# Shaping a minibinder against a ricin B lectin domain

An aspartate in a loop, with a lysine and a leucine nearby, marked the binding site on the target, a ricin B lectin domain-containing protein from Agaricomycetes. The binder was a helical miniprotein of 91 residues. All structures and binding outcomes here were computed, not measured.

Target: MPIATGLYIIKNVKQTNIAALADPNDGSPLAANARSYGDDEKWNVSLLGNGKYTIRNLQQASFANAGNRASAGATVEGRAQQQQWEIQETRVKGQYTIATTDSRIYWGLADDQPGTPIELSTSATDTRNWWSFERA

Starting binder: YYYYYDYYEYQSEEYQKQQMELILEMFEQSAKEQWERNKEKGEEAREAIAKMFEKRAKKYAKQFSPKIRREFFMRFRMMMMRLMMMMMAQQ

Structure prediction before any mutation:
């Protein structure tokens, strides 16, 4: 049940807020907000031939990127340089993890406050680290 | 390693064409929404929206080889012109 290439809203399962990127500058953090339907909340999610994904903000054209030394606690950022991600369905249909390809550390969202940064987290079973993809 | 870096930057031609189709579709939908939200603000707002999409198009186009990039910009400009004419006809 892989995610098909397309334009999506990326919603946190636990917190329900939507991934967004407000700033085009390299290193700007991805953060989550209540749905506002702006282009900064829409993501080109593209399945590559190797089964991995790129995730690119519609408004900013930046790729979601955790940098070179991705570890737990690192913020997912927007950058011109792409990074590949693993998107895998959890035990719950329609809910997915988004992970680094080398260390399997997951996008996570700690709370439901507007603007909370999306940070890498180690748990594959914490629903704060699970996401749904809604066609935009 | 030079070859490795160039290969990594450009995906297959089939992938690039699929991305071009998707991006043009996304831009058309977004541009229609932006112009609809701003239709009361006049010509300066329409010009600003067009400039915004040109900047986005340039950033997205970096993923394309020179051949695909030329086709992308031709189709992008045709799309933006069609949208502008359609919006002016609705006034």
């Amino acid at each position: 049940m892989p995610i098909a290439t397309g334009l999506y809203i990326i919603k946190n399962v636990k917190q329900t807020n939507i991934a967004a990127l407000a700033d085009p500058n390299d290193g700007s953090p991805l953060a989550a907000n209540a749905r506002s339907y702006g282009d900064d909340e829409k993501w080109n999610v593209s399945l590559l031939g190797n089964g991995k994904y790129t995730i690119r903000n519609l408004q900013q054209a930046s790729f979601a990127n955790a940098g070179n030394r991705a570890s737990a606690g690192a913020t997912v950022e927007g950058r011109a340089q792409q990074q590949q991600w693993e998107i895998q369905e959890t035990r719950v249909k329609g809910q997915y993890t988004i992970a680094t390809t080398d260390s399997r550390i997951y996008w996570g969202l700690a709370d439901d406050q507007p603007g909370t940064p999306i940070e890498l987290s180690t748990s594959a079973t914490d629903t704060r680290n699970w996401w749904s993809f809604e066609r935009a | 390693y030079y070859y490795y870096y160039d290969y990594y930057e450009y995906q297959s031609e089939e992938y690039q064409k699929q991305q071009m189709e998707l991006i043009l579709e996304m831009f058309e939908q977004s541009a229609k929404e932006q112009w609809e939200r701003n239709k009361e603000k006049g010509e300066e707002a329409r010009e600003a929206i067009a400039k915004m999409f040109e900047k986005r198009a340039k950033k997205y186009a970096k993923q394309f080889s020179p051949k695909i990039r030329r086709e992308f910009f031709m189709r992008f400009r045709m799309m933006m012109m069609r949208l502008m004419m359609m919006m002016m006809a609705q006034q």

That aspartate, target Asp39, formed a salt bridge with binder Arg56 and a hydrogen bond with binder Ser30. Along the binder's second helix, Glu33 paired with target Lys42, and Met26 and Phe27 covered target Leu58. On the third helix, Tyr60 lay against the target's own Arg56 and Ala61. This design served as the first reference, meaning the best design so far, on which each round was built.

## Round 1: p.Tyr60Phe

Judged against the reference, p.Tyr60Phe conferred improved predicted binding. The ring still rested on target Arg56 and Ala61 but gave up its hydrogen bond to the target Asn57 backbone. That bond may not have repaid the cost of stripping water from the hydroxyl. This variant became the reference.

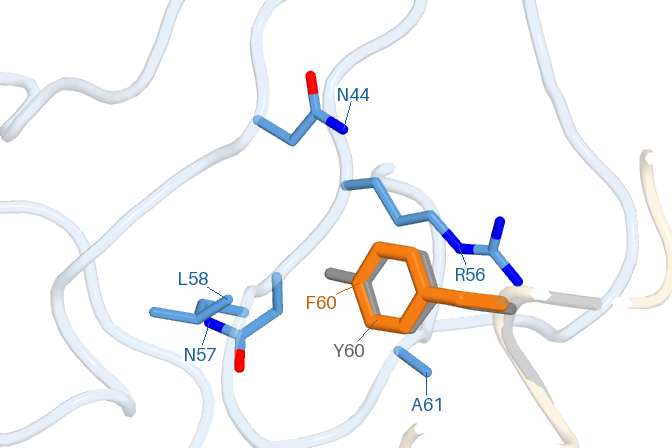
p.Tyr60Phe, with the old side chain gray, the new one orange, and target residues including Arg56, Asn57 and Ala61 blue. Here and below, any dashes link polar atoms that lie close in one sampled model; a bond that most other predictions lack is treated as absent in the text.

## Round 2: p.Met26Leu + p.Arg56Lys + p.Gln63Val

The predicted outcome, with the reference as the point of comparison, was a large loss. No reliable binding arrangement emerged. Disturbing binder Met26's fit against target Leu7, Asn44 and Leu58, or binder Arg56's salt bridge, could have been responsible. The set was dropped.

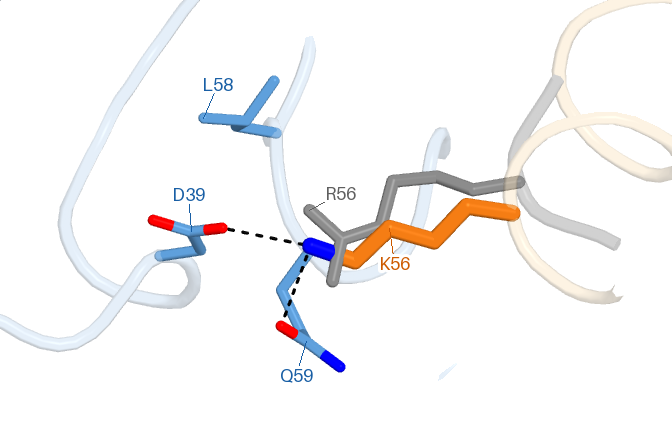
p.Arg56Lys beside target Asp39, Leu58 and Gln59.

## Round 3: p.Tyr7Lys

The binder with p.Tyr7Lys was predicted to be a hit comparable to the reference. This first-helix tyrosine only grazed target Gln82, and lysine found no lasting partner, so little seemed at stake. Binder Arg37 gained a hydrogen bond to the target Tyr37 backbone, but the reference stood.

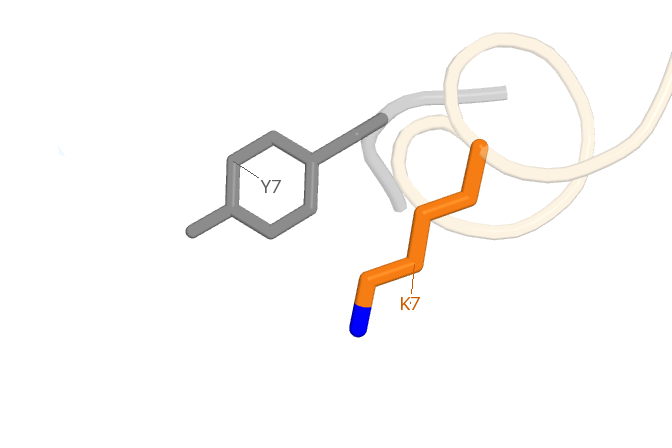
p.Tyr7Lys, with the old binder laid onto the new pose and no target residue close enough to draw.

## Round 4: p.Tyr5Asp + p.Leu22Met + p.Phe60Tyr + p.Gln63Ala

Against the reference, these substitutions greatly diminished predicted binding. Binder residue 22 moved from target Gly6 to Thr5 and Asn44, while the restored tyrosine hydrogen-bonded to the target backbone at Asn57 and Leu58. Binder Asp5 and Ala63 made no stable contact. Round 1 cast suspicion on the hydroxyl, though this discarded set did not isolate it.

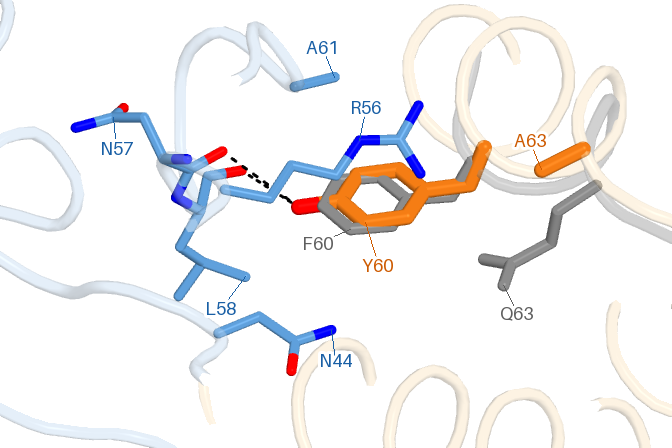
p.Phe60Tyr + p.Gln63Ala near target Arg56, Asn57 and Leu58.

## Round 5: p.Tyr7Phe + p.Ile23Val + p.Glu33Asp + p.Arg56Asn

The computed outcome was a large loss relative to the reference, which was retained. Binder Asp33 kept its charge but seemed too short to bridge to target Lys42. Neutral binder Asn56 hydrogen-bonded to the target Gln59 backbone instead of pairing with Asp39. Binder positions 7 and 23 were peripheral, making the lost salt bridges the likelier cause.

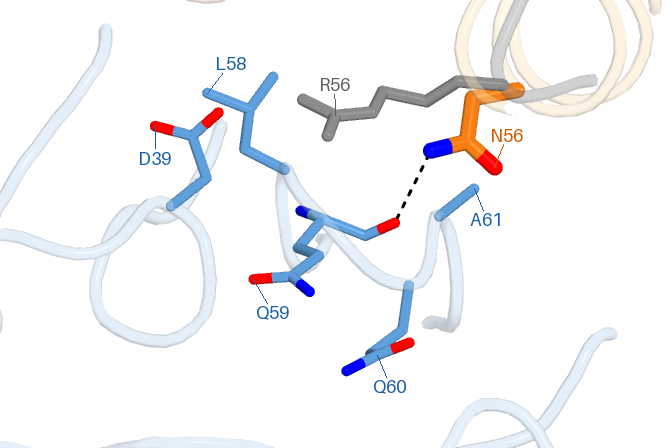
p.Arg56Asn near target Asp39 and Gln59.

## Round 6: p.Ser30Tyr

The binder with p.Ser30Tyr was a far weaker predicted hit than the reference. Serine had hydrogen-bonded to target Asp39, whereas the variant could not be placed with confidence. The bulky ring probably did not fit there, and serine stayed.

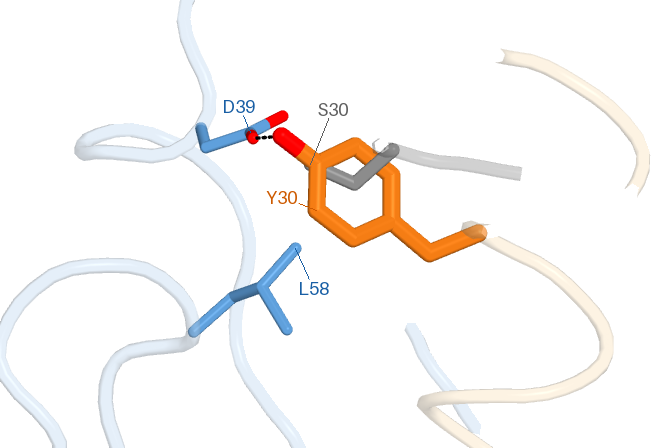
p.Ser30Tyr beside target Asp39 and Leu58.

## Round 7: p.Met26Tyr

Judged against the reference, p.Met26Tyr left predicted binding essentially unchanged. Tyrosine covered target Leu7, Asn44 and Leu58, as methionine had. The binder shifted, bringing its Gln34 to target Asp39 and its Phe60 to target Leu58, while its Leu22 left target Gly6. These changes may have cancelled out. Methionine was kept.

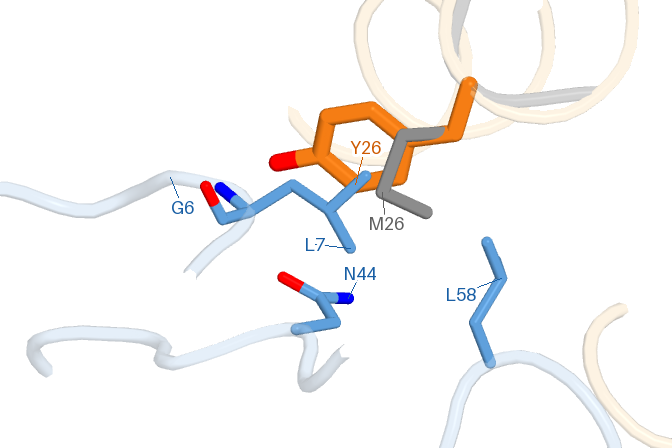
p.Met26Tyr with target Gly6, Leu7, Asn44 and Leu58.

## Round 8: p.Tyr5Val + p.Glu9Gln + p.Glu33Phe + p.Phe60Gln

Compared with the reference, the predicted result was a heavy loss, and the modelled placement became uncertain. Binder positions 5 and 9 had lacked stable contacts, so removing the charge facing target Lys42 and the ring on target Arg56 probably mattered more. Nothing was carried forward.

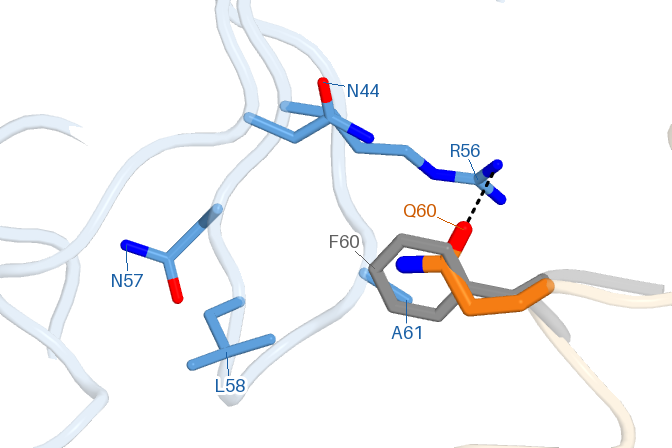
p.Phe60Gln near target Arg56, Leu58 and Ala61.

## Round 9: p.Tyr3Arg + p.Tyr8Trp + p.Glu33Gln + p.Gln63Ala

This binder was modelled as a much weaker hit than the reference and was set aside. Its Gln33 still hydrogen-bonded to target Lys42 but, being neutral, formed no salt bridge. The other substitutions removed only glancing contacts, suggesting that the charge mattered.

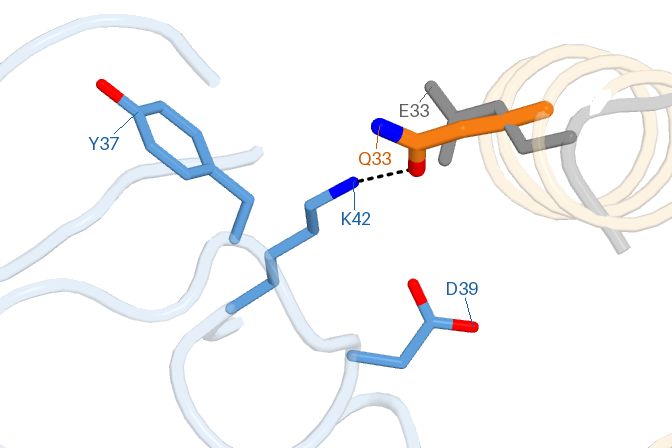
p.Glu33Gln with target Tyr37, Asp39 and Lys42.

## Round 10: p.Glu9Tyr + p.Arg46Ala + p.Phe60His + p.Gln63Met

Set against the reference, this combination improved predicted binding. Binder His60 kept the packing on target Arg56 and Ala61, added Leu58, and hydrogen-bonded through its own backbone to that arginine. As the pose shifted, binder Gln34 bonded to target Asp39. Binder Met63 only brushed the target, and Tyr9 and Ala46 had no steady partners. Credit could not be apportioned, and all four entered the new reference.

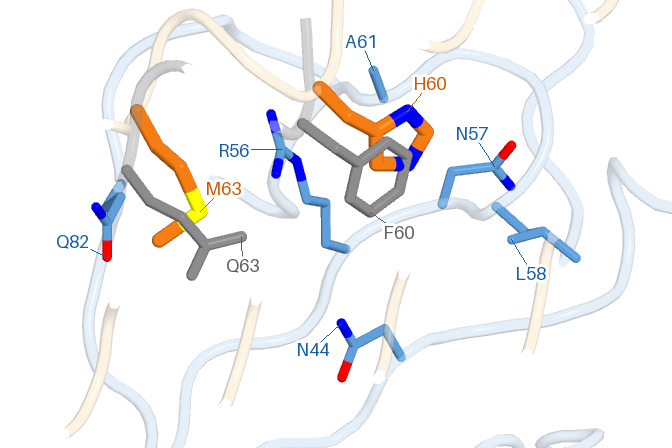
p.Phe60His + p.Gln63Met near target Arg56, Leu58, Ala61 and Gln82.

## Round 11: p.Gln11Tyr + p.Gln19Met + p.Ile23Asn + p.Arg56Lys

The predicted outcome was a large loss against the reference, with no dependable pose. Methionine could not reproduce binder Gln19's hydrogen bonds to target Asn44 and Ser46, and lysine may have reached target Asp39 less well than arginine. The set was rejected.

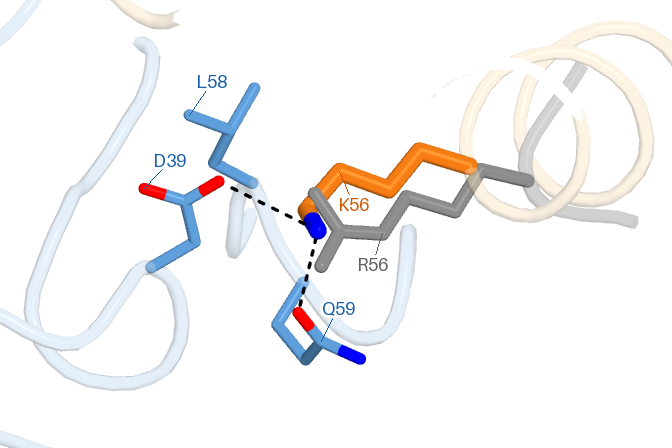
p.Arg56Lys with target Asp39, Leu58 and Gln59.

## Round 12: p.His60Tyr

The binder with p.His60Tyr was a far weaker computed hit than the reference. Tyrosine hydrogen-bonded to the target backbone at Asn57 and Leu58, but lost histidine's packing on Leu58 and the backbone bond to target Arg56. As in round 1, the site appeared to disfavor the longer, hydroxyl-bearing side chain. Histidine stayed.

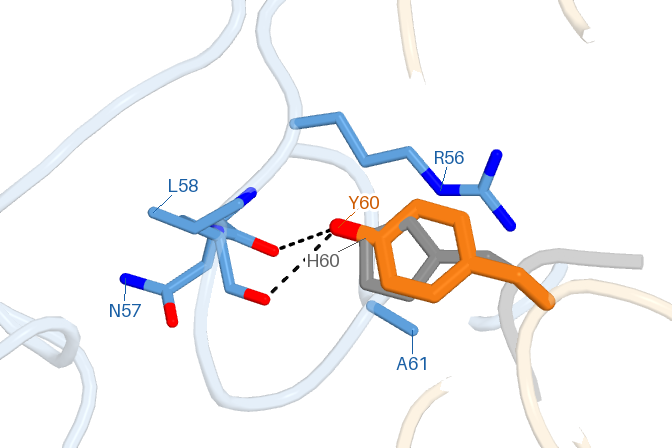
p.His60Tyr beside target Arg56, Asn57, Leu58 and Ala61.

## Round 13: p.Tyr15Phe + p.Gln29Glu + p.Glu33Val + p.Arg56Pro

Judged against the reference, these substitutions sharply diminished predicted binding and were dropped. The complex could not be modelled reliably. Plausible causes included removing the charged partners of target Lys42 and Asp39, and putting proline, which lacks a backbone hydrogen-bond donor, into the third helix.

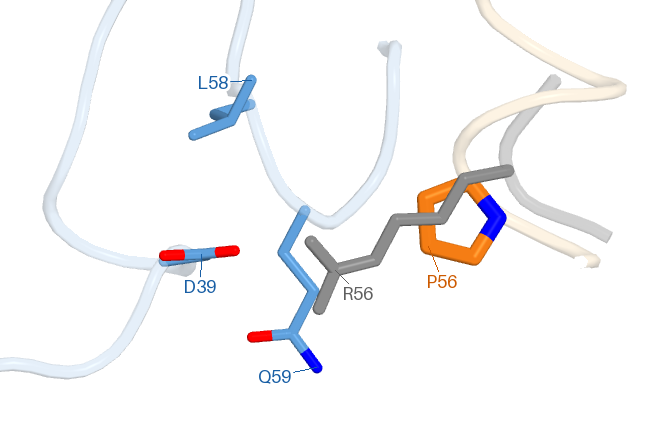
p.Arg56Pro near target Asp39, Leu58 and Gln59.

## Round 14: p.Gln29Arg + p.Glu33Tyr + p.Gln34Lys

The modelled outcome was a large loss, leaving the reference in place. Binder Arg29 hydrogen-bonded to the target Ala136 backbone, and the first helix gained contacts with target Gly49 and Asn50. These apparently could not offset losing binder Glu33's salt bridge to target Lys42 and binder Gln34's hydrogen bond to target Asp39.

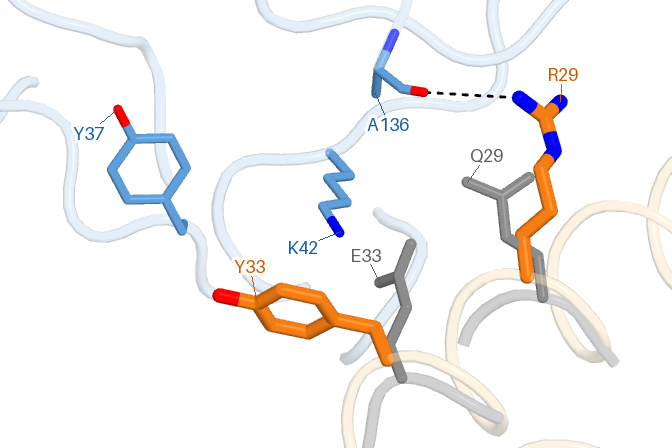
p.Gln29Arg + p.Glu33Tyr with target Tyr37, Lys42 and Ala136.

## Round 15: p.Tyr7Phe

The binder with p.Tyr7Phe was a predicted hit on a par with the reference. Neither ring engaged the target steadily, which probably made the hydroxyl dispensable. The substitution was not adopted.

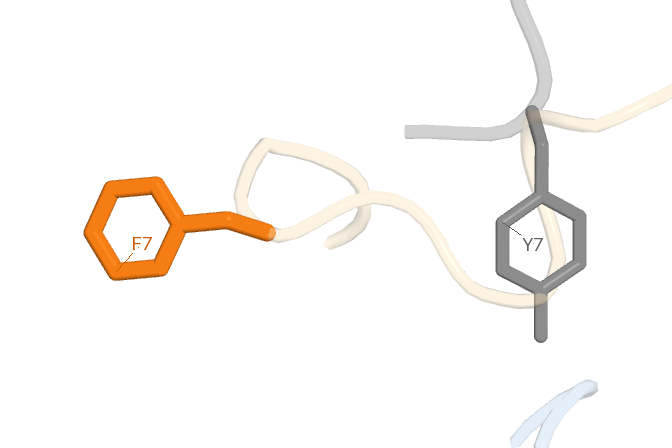
p.Tyr7Phe, with the old binder laid onto the new pose and no target residue near enough to show.

## Round 16: p.Gln19Phe + p.Arg56Leu + p.Glu71Met

Relative to the reference, this set conferred much poorer predicted binding and was discarded. No trustworthy pose was found. Binder Glu71 had lacked a stable contact, so the likelier problem was offering nonpolar side chains to target Asn44, Ser46 and Asp39.

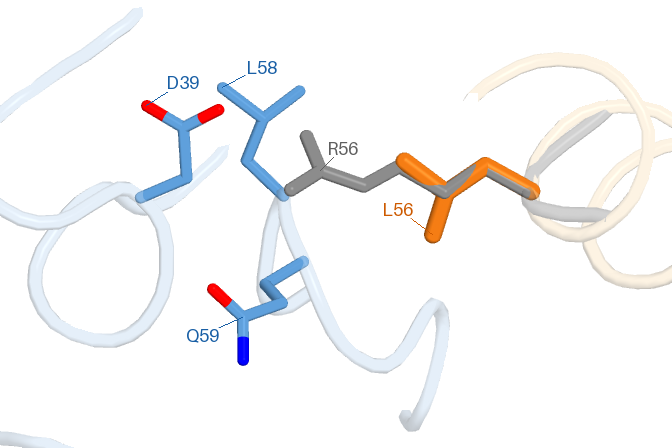
p.Arg56Leu, laid onto the earlier design's pose, with target Asp39, Leu58 and Gln59.

## Round 17: p.His60Leu

The predicted outcome for p.His60Leu was a large loss against the reference. Histidine had nestled among target Arg56, Leu58 and Ala61, whereas the variant had no convincing placement. Branched leucine presumably could not mimic a flat ring, so histidine remained.

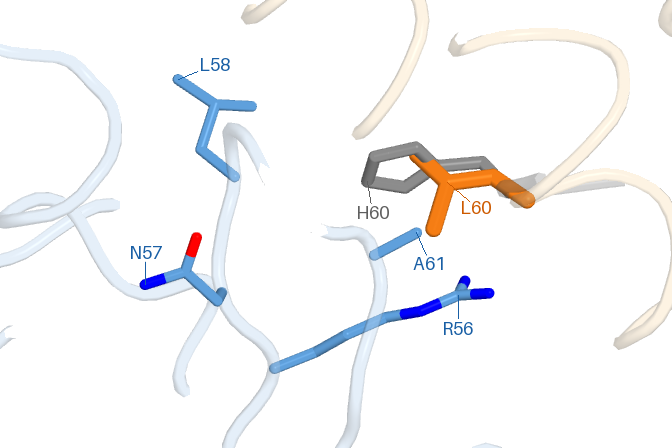
p.His60Leu, laid onto the earlier design's pose, with target Arg56, Leu58 and Ala61.

## Round 18: p.Asp6Ser + p.Glu13Pro + p.Leu22Val

This binder was a stronger predicted hit than the reference and replaced it. Its smaller Val22 kept contact with target Thr5 but released Asn44, while its residues 6 and 13 still had no steady target contact. Binder Glu33 no longer crowded the like-charged target Asp39. Reduced repulsion may have helped, but the contacts did not single out any substitution.

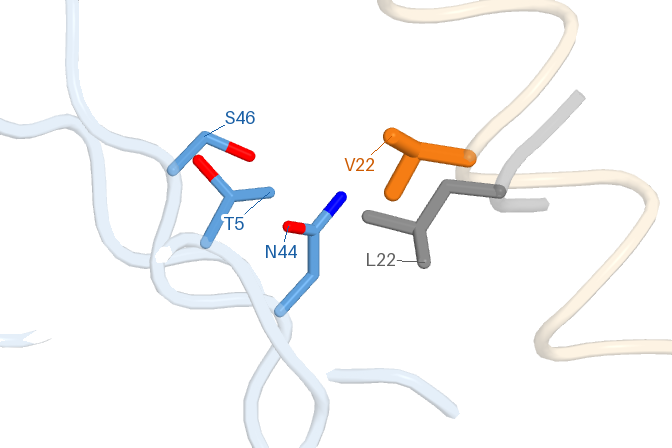
p.Leu22Val beside target Thr5, Asn44 and Ser46.

## What the target wanted from a binder

The best design, predicted to bind far better than the start, carried p.Asp6Ser + p.Glu9Tyr + p.Glu13Pro + p.Leu22Val + p.Arg46Ala + p.Tyr60His + p.Gln63Met.

Final binder: YYYYYSYYYYQSPEYQKQQMEVILEMFEQSAKEQWERNKEKGEEAAEAIAKMFEKRAKKHAKMFSPKIRREFFMRFRMMMMRLMMMMMAQQ

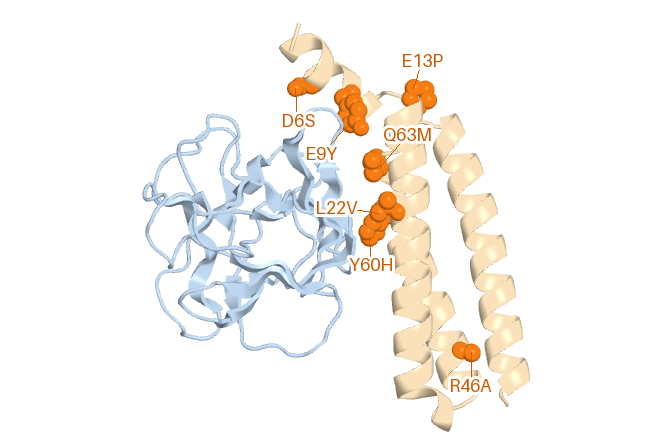
The final complex, with the target pale blue, the binder pale orange, and side chains differing from the start as orange spheres.

The predictions favored a compact, flat ring at binder position 60, against target Arg56, Leu58 and Ala61. Histidine and phenylalanine each beat tyrosine, and histidine beat leucine, but the two favored rings were never compared in isolation.

They also favored polar partners for target Asp39 (binder Arg56, Gln34 and the small Ser30), an acidic Glu33 reaching target Lys42, and Gln19 bonding to target Asn44 and Ser46. Every replacement of binder Gln19, Glu33 or Arg56 fared much worse, although always alongside other substitutions.

Binder Val22, Met26 and Phe27 supplied nonpolar packing over target Thr5, Leu7 and Leu58, and binder Tyr9 and Tyr15 covered target Leu48 in the final model. Binder position 26 tolerated tyrosine, and position 7 accepted lysine or phenylalanine. The predictions argued against bulk at binder position 30, tyrosine or leucine at 60, and trading either salt bridge for a neutral contact.